The target is the bacillithiol system redox-active protein YtxJ from Flavobacteriales.

Target sequence: MIWNDFKEEAQLNELIDRSSDEFICIFKHSARCNISTMVKSRLESSSDEKIQSQPIFLINVLKNRAISDQVASTFNLVHESPQLLVVKNRELIHHSAHTGITVEGLKQALTNNS

Starting nanobody (VHH), numbered sequentially along the chain: QVQLVESGGGLVQAGGSLRLSCAASGSDFRLYLMGWYRQAPGKQRDFLAVINSEGIPMYADSVKGRFTISRDNAKNTAYLQMNSLKVEDTAVYYCAAIDRRDTDLGYWGQGTQVTVSS

All structures and binding changes described here are computational predictions, not experimental observations.

Trial 1 applies L33M+N52R+P57T to the starting design, the first incumbent. In CDR1, L33 rests against target H98. In CDR2, N52 hydrogen-bonds to target T99, and P57 grazes target R42 and T99. Predicted affinity is far lower. The variant cannot be placed reliably on the target, so its contacts are unknown. Arginine may be too long to replace the asparagine's hydrogen bond, but the edits cannot be separated.

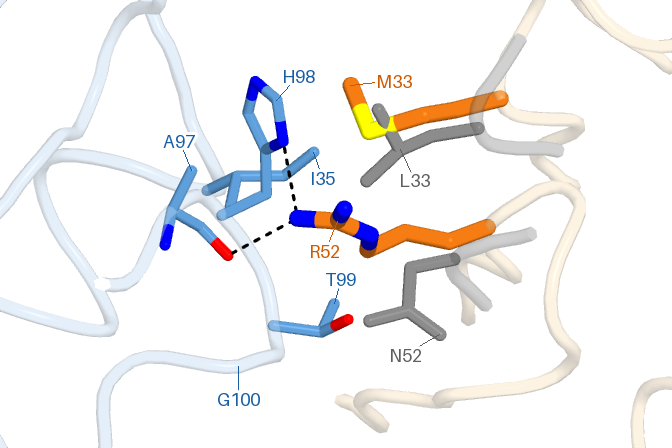
Binder edits N52R+L33M near target I35, H98 and T99, with old side chains gray, new ones orange and target residues blue. Throughout, dashed lines are the polar contacts of just the one model drawn; a bond that most other predictions lack is treated as absent in the text.

Trial 2 makes T103Y+D104S in CDR3, where T103 contacts target C33 and D104 brushes target L62. The modelled interface deteriorates. Y103 still meets target C33, while S104 has no lasting contact. The larger ring finds no additional partner, so it may add bulk without compensating for the lost aspartate.

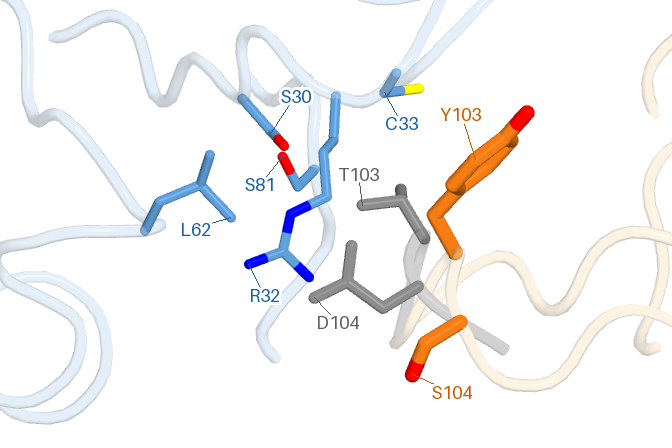
Binder edits T103Y+D104S beside target R32, C33 and L62.

Trial 3 tests V50Q+M58R+R101N. Binder V50 lies against target I35, M58 against target M38, V39 and T99, and R101 against target V78. The result is a much lower predicted affinity. No dependable binding geometry emerges. One plausible cause is that glutamine and arginine bring polar groups to a largely hydrophobic face of the target helix.

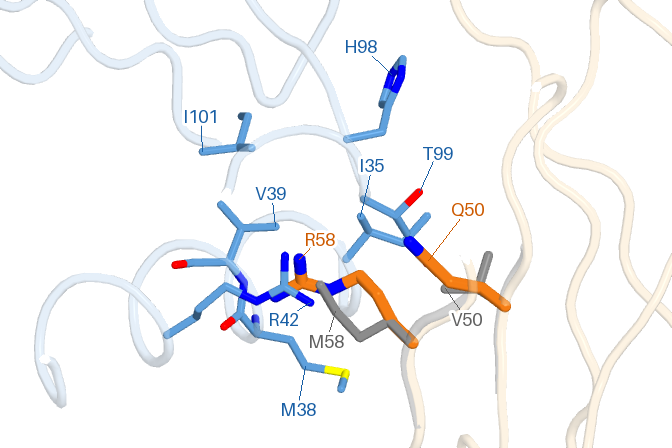
Binder edits M58R+V50Q, overlaid on the incumbent's pose, with target I35, M38, V39 and R42.

Trial 4 combines L33T+T103Y, replacing side chains that touch target H98 and C33, respectively. The modelled interface deteriorates sharply, and the binder's position becomes uncertain. T103Y also appears in the milder loss of trial 2, which casts suspicion on L33T: a short, polar threonine may cover the histidine ring poorly.

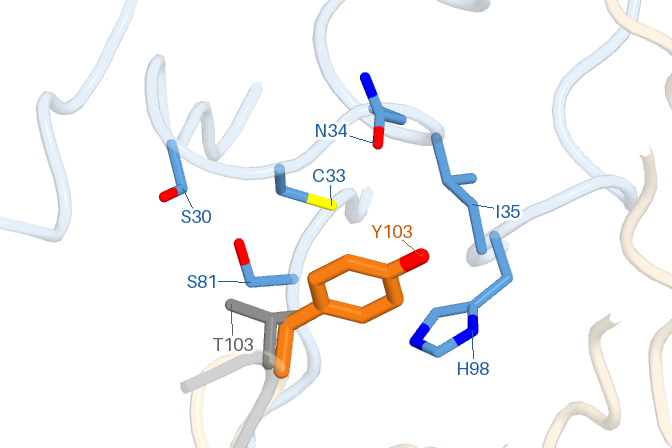
Binder edit T103Y among target S30, C33, I35 and S81.

Trial 5 introduces R101Q+L105F in CDR3. R101 contacts target V78, whereas L105 has no regular partner. Predicted affinity is higher, and this variant becomes the incumbent. Q101 keeps target V78 and adds packing and a backbone hydrogen bond with target H79, while binder T103 gains target I35. F105 makes no stable contact at this stage. The shorter, neutral glutamine may fit this target loop better, although neither edit is tested alone.

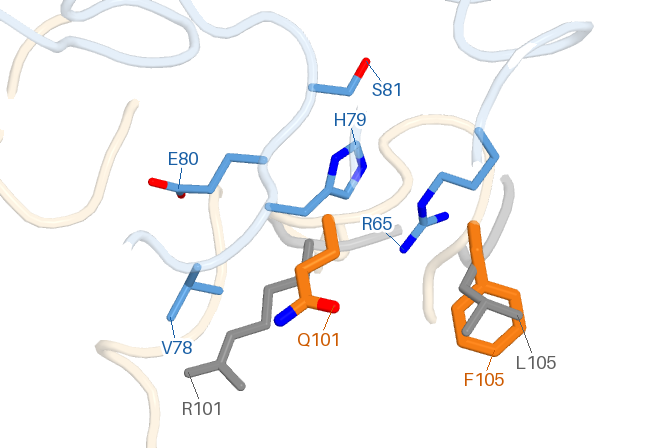
Binder edits R101Q+L105F, shown with target V78, H79 and E80.

Trial 6 changes CDR2 with I56R+P57L. I56 leans on target T99 and forms a backbone hydrogen bond with it, and P57 only skims target R42 and T99. The variant has lower predicted affinity. R56 preserves both interactions, and L57 remains peripheral. Binder M58 gains target R42, but binder R100 loses a main-chain hydrogen bond to target S81, and T103 loses target I35. These distant changes suggest a shift in how the binder sits.

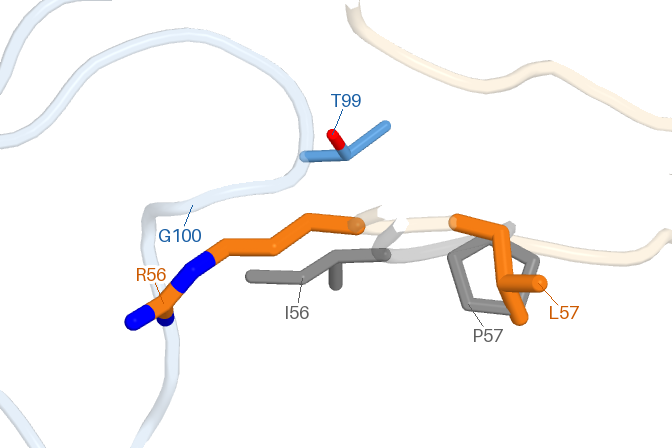
Binder edits I56R+P57L next to target T99 and G100.

In trial 7, L33E+D104E alters the leucine on target H98 and an aspartate that now contacts target R32. Predicted affinity falls far below the incumbent's. The complex is too uncertain to assign contacts. Since D104E conserves charge, the likelier cost is placing a carboxylate where leucine supplies nonpolar packing.

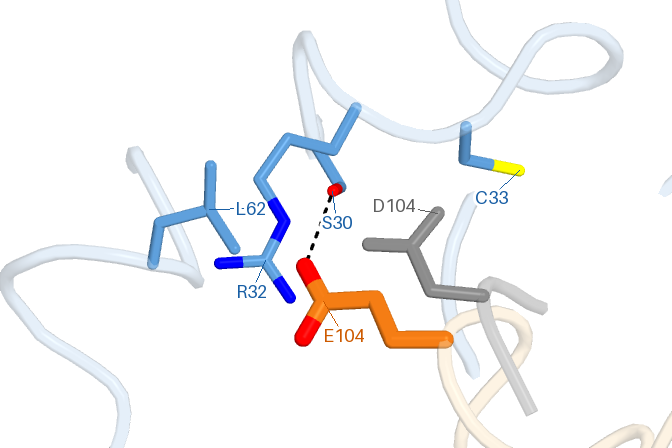
Binder edit D104E with target S30, R32, C33 and L62.

Trial 8 makes L33F+T103S. Binder L33 touches target H98, and T103 touches target C33 and I35. The modelled interface deteriorates severely, again with no reliable placement. Phenylalanine is hydrophobic but may have the wrong shape for the site, and serine lacks the methyl group that helps threonine pack.

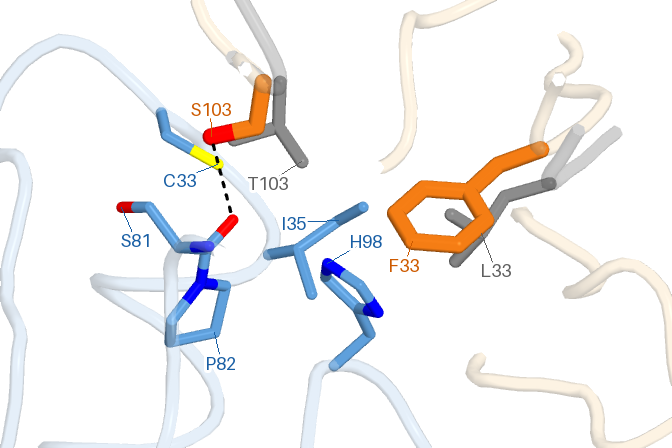
Binder edits T103S+L33F near target C33, I35 and H98.

Trial 9 tests I56H+D104W, at residues contacting target T99 and R32, respectively. Predicted affinity is lower. H56 retains the packing and backbone hydrogen bond with target T99 and also reaches target G100. W104 stays against target R32, and binder M58 gains target R42. These contacts do not explain the decline.

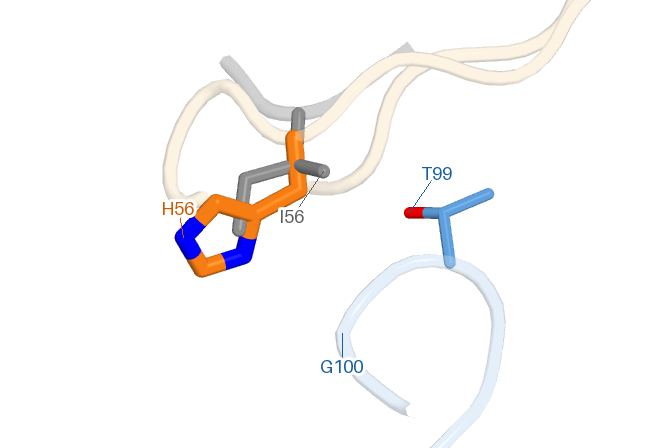
Binder edit I56H alongside target T99 and G100.

Trial 10 combines V50A+I56T+R100K. V50 contacts target I35, and I56 contacts target T99. In CDR3, R100 forms a salt bridge with target E80, lies along target H98, and makes backbone hydrogen bonds with target S81 and H98. The modelled interface improves, and all three edits are carried forward. A50 and T56 keep their predecessors' partners, while K100 holds only target H98. Binder T103 also releases target C33 and I35. In exchange, framework Y37 packs and hydrogen-bonds with target N34, and binder Y59 gains a backbone hydrogen bond to target R42. The smaller side chains may let the nanobody settle against the target helix, outweighing the lost salt bridge.

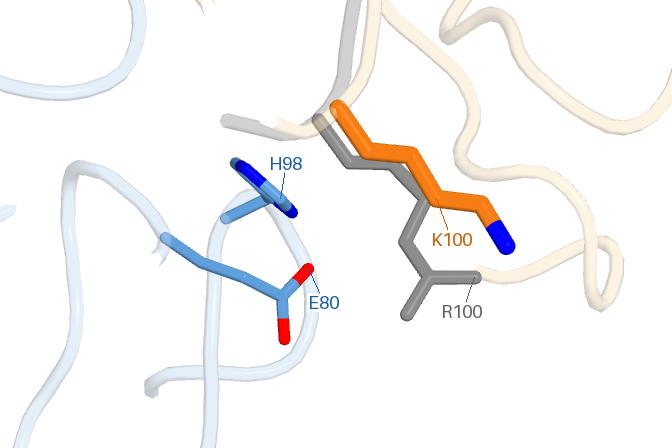
Binder edit R100K with target E80 and H98.

Trial 11 applies M58V+D102S to this new incumbent. Binder M58 spans target I35, M38, V39 and T99, while D102 has only glancing contact with target S81. A large drop in predicted affinity follows. V58 meets target M38, R42 and T99 but misses I35 and V39, and S102 has no persistent partner. Binder N52 and P57 gain backbone hydrogen bonds, whereas Y59 and T103 lose theirs and Y37 no longer packs against target N34. Valine is probably too short to cover the hydrophobic patch.

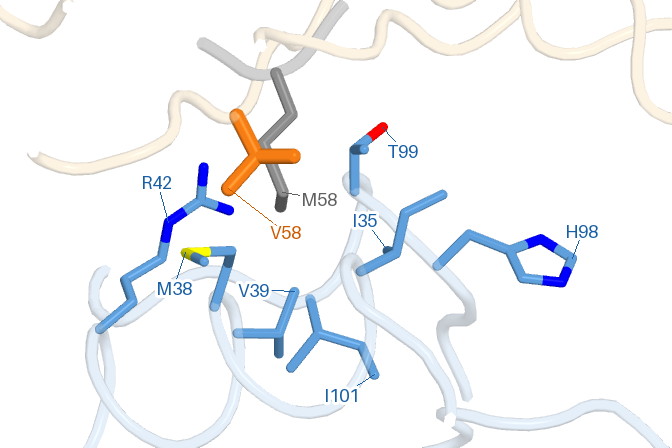
Binder edit M58V facing target I35, M38, V39, R42 and T99.

Trial 12 makes L33Y+Q101I, at side chains resting on target H98 and V78, respectively. The modelled interface deteriorates greatly. Y33 still contacts target H98, but I101 leaves target V78 and only brushes R65 and H79. Binder T103 moves from target S30 and L62 to S81, and binder F47 gains target I35. Either the bulkier ring or the branched isoleucine could be displacing CDR3.

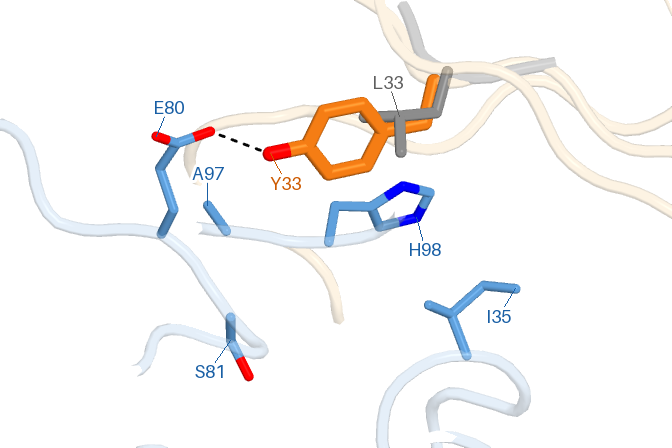
Binder edit L33Y near target I35, E80 and H98.

Trial 13 introduces T56Q+M58D+D104W. In the incumbent, T56 engages target T99, M58 covers that residue and the hydrophobic helix face, and D104 touches target R32. Predicted affinity is lower, and the binder adopts a different pose. D58 forms a salt bridge with target R42, Q56 loses regular contact, and W104 lies against target I35, H98 and T99, hydrogen-bonding to the histidine. Tryptophan may partly replace the nonpolar cover that methionine provides.

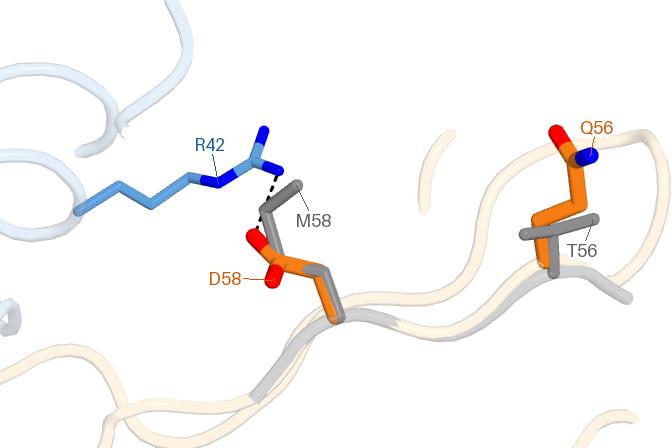
Binder edits M58D+T56Q with target R42, the incumbent overlaid on the variant's pose.

Trial 14 tests A50V+K100A. Binder A50 touches target I35, and K100 has both packing and a backbone hydrogen bond with target H98. The modelled interface deteriorates. V50 still touches target I35, while A100 keeps the hydrogen bond without the packing. Binder T103 gains a hydrogen bond to the backbone of target S81, but the binder Y37 and Y59 contacts acquired in trial 10 disappear. Valine may hold the binder away from the helix, and alanine appears too short to lie along the histidine.

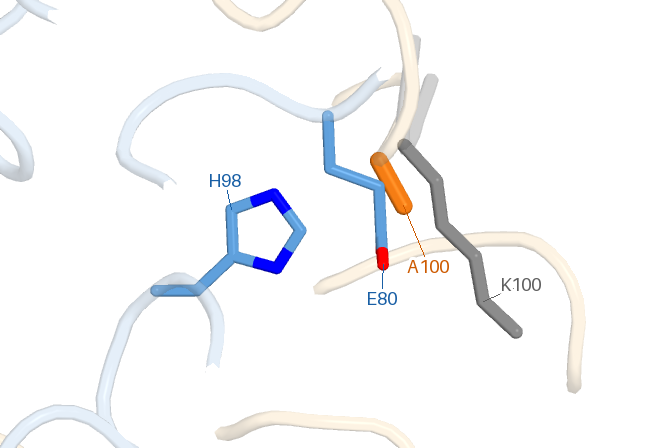
Binder edit K100A beside target E80 and H98.

Trial 15 changes adjacent CDR2 residues with M58L+Y59E. M58 contacts target I35, M38, V39 and T99, and Y59 has a backbone hydrogen bond to target R42. Predicted affinity is higher, making this variant the incumbent. L58 trades target V39 for R42 and keeps the other partners, and E59 retains the backbone bond. Binder T103 loses its packing with target S30 and L62. Leucine plausibly preserves enough hydrophobic cover, while glutamate may complement the nearby arginine's charge, although no salt bridge between them appears.

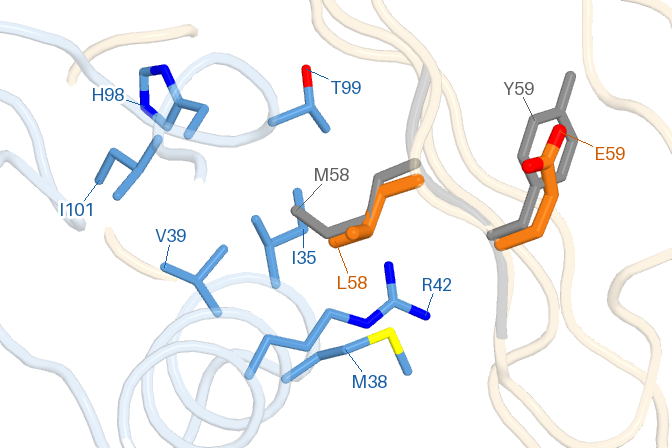
Binder edits M58L+Y59E with target I35, M38, V39, R42 and T99.

Trial 16 makes Q101R+G106K in CDR3. Q101 sits against target V78, and G106 has no consistent contact. The modelled interface deteriorates. R101 also touches target V78, and K106 finds no partner, so the contacts offer no explanation. The direction nevertheless agrees with trial 5, where the opposite edit at binder position 101 accompanies a gain.

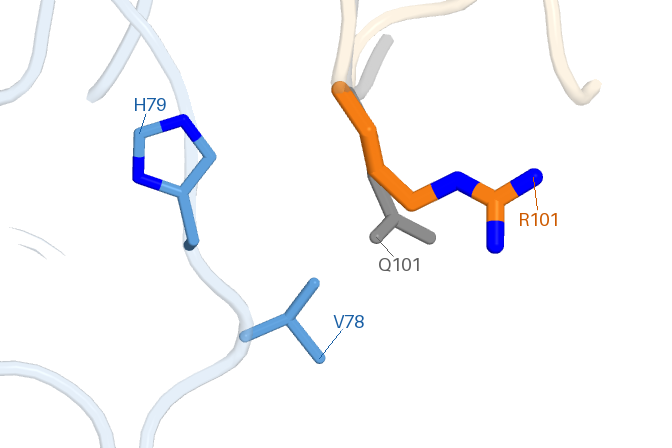
Binder edit Q101R next to target V78 and H79.

Trial 17 tests D99G+Q101R, replacing a CDR3 aspartate without a steady target partner and the same glutamine on target V78. Predicted affinity is again lower. G99 makes no lasting contact, and R101 merely skims target V78 through S81. Binder Y37 and F105 lose their packing with target N34 and I35, respectively. Glycine may loosen the loop, and the repeated decline with arginine suggests a preference for glutamine without isolating it.

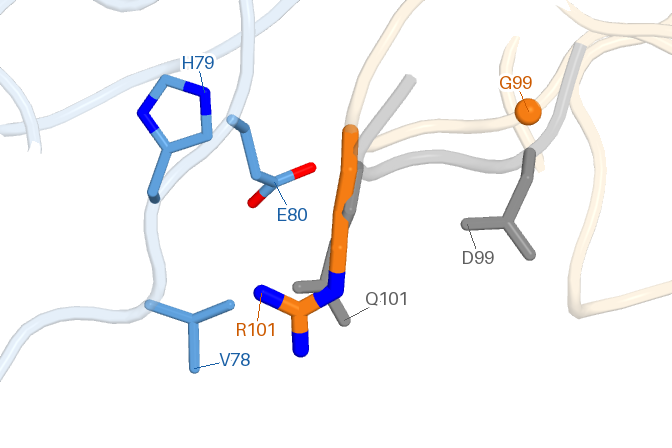
Binder edits Q101R+D99G near target V78, H79 and E80.

Trial 18 combines P57L+K100R+F105K. Binder P57 lightly touches target T99, K100 engages target H98, and F105 rests on target I35. The variant's predicted affinity is far lower. L57 gains a backbone hydrogen bond to target R42, R100 restores the salt bridge with target E80, and binder F47 and T103 add packing. However, K105 leaves target I35, Y37 loses target N34, and L58 loses target R42. The new polar bonds apparently cannot offset the disrupted fit along the helix.

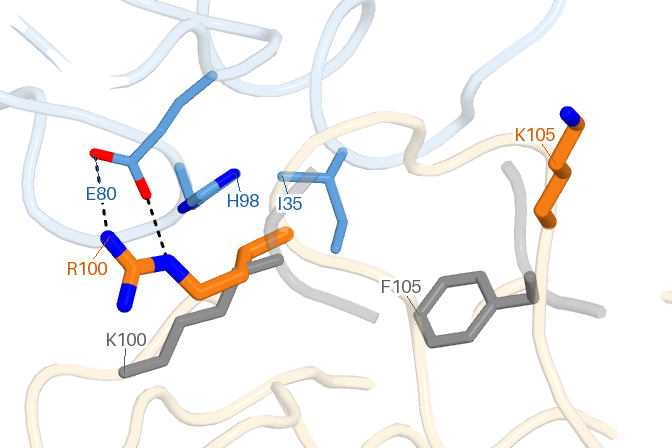
Binder edits K100R+F105K with target I35, E80 and H98.

Trial 19 makes L33S+F105W, at the residues lying against target H98 and I35, respectively. The modelled interface deteriorates steeply. S33 replaces packing with a hydrogen bond to target H98, W105 stays on target I35, and binder K100 gains contact with target E80. Lost leucine packing is a plausible cause. Because larger hydrophobic replacements also fare poorly, the position may depend on leucine's particular shape.

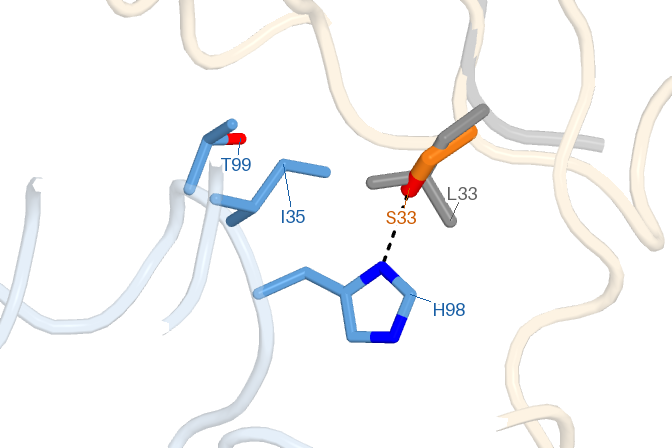
Binder edit L33S among target I35, H98 and T99.

The best design overall is the incumbent from trial 15, which carries V50A+I56T+M58L+Y59E+R100K+R101Q+L105F. Its predicted affinity is far higher than the starting design's, and its interface is modelled with confidence.

Final sequence: QVQLVESGGGLVQAGGSLRLSCAASGSDFRLYLMGWYRQAPGKQRDFLAAINSEGTPLEADSVKGRFTISRDNAKNTAYLQMNSLKVEDTAVYYCAAIDKQDTDFGYWGQGTQVTVSS

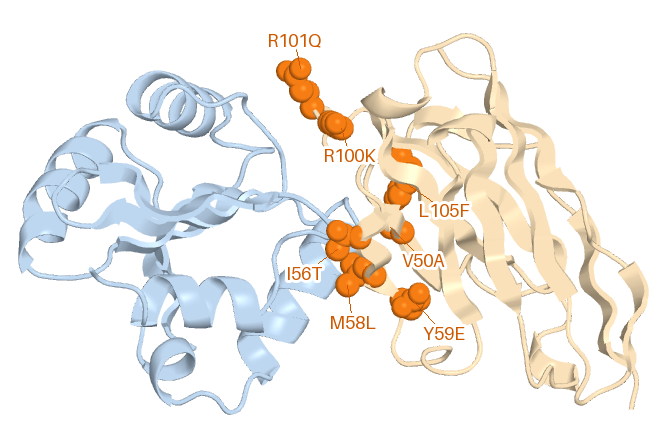
The whole final complex, with the target pale blue, the binder pale orange and side chains that differ from the start as orange spheres.

The predictions favor a binder that covers the target helix around I35 and M38 with well-fitted nonpolar side chains. On the binder, this means a small residue at position 50, leucine or methionine at 58, and phenylalanines at 47 and 105. Polar contacts border this patch: binder Y37 hydrogen-bonds to target N34, while target R42 takes a backbone hydrogen bond from binder E59 and a salt bridge from framework D61, despite the like charge of binder K64 nearby.

Among the target's loops, H98 is best served by binder L33 and K100, T99 by the small hydrogen-bonding binder residues N52 and T56, and V78 by a neutral binder Q101. Binder T103 and D104 complete the interface at target V61 and R32.

The predictions disfavor replacing binder L33, since every variant that does so suffers a large loss. They also disfavor a short or charged side chain at binder position 58, arginine or isoleucine at 101, bulky aromatics at 103 or 104, and lysine at 105. Because every trial combines edits, these preferences remain inferences. Across the series, an added salt bridge or hydrogen bond does not raise predicted affinity when packing by binder position 33, 58 or 105 is sacrificed along with it.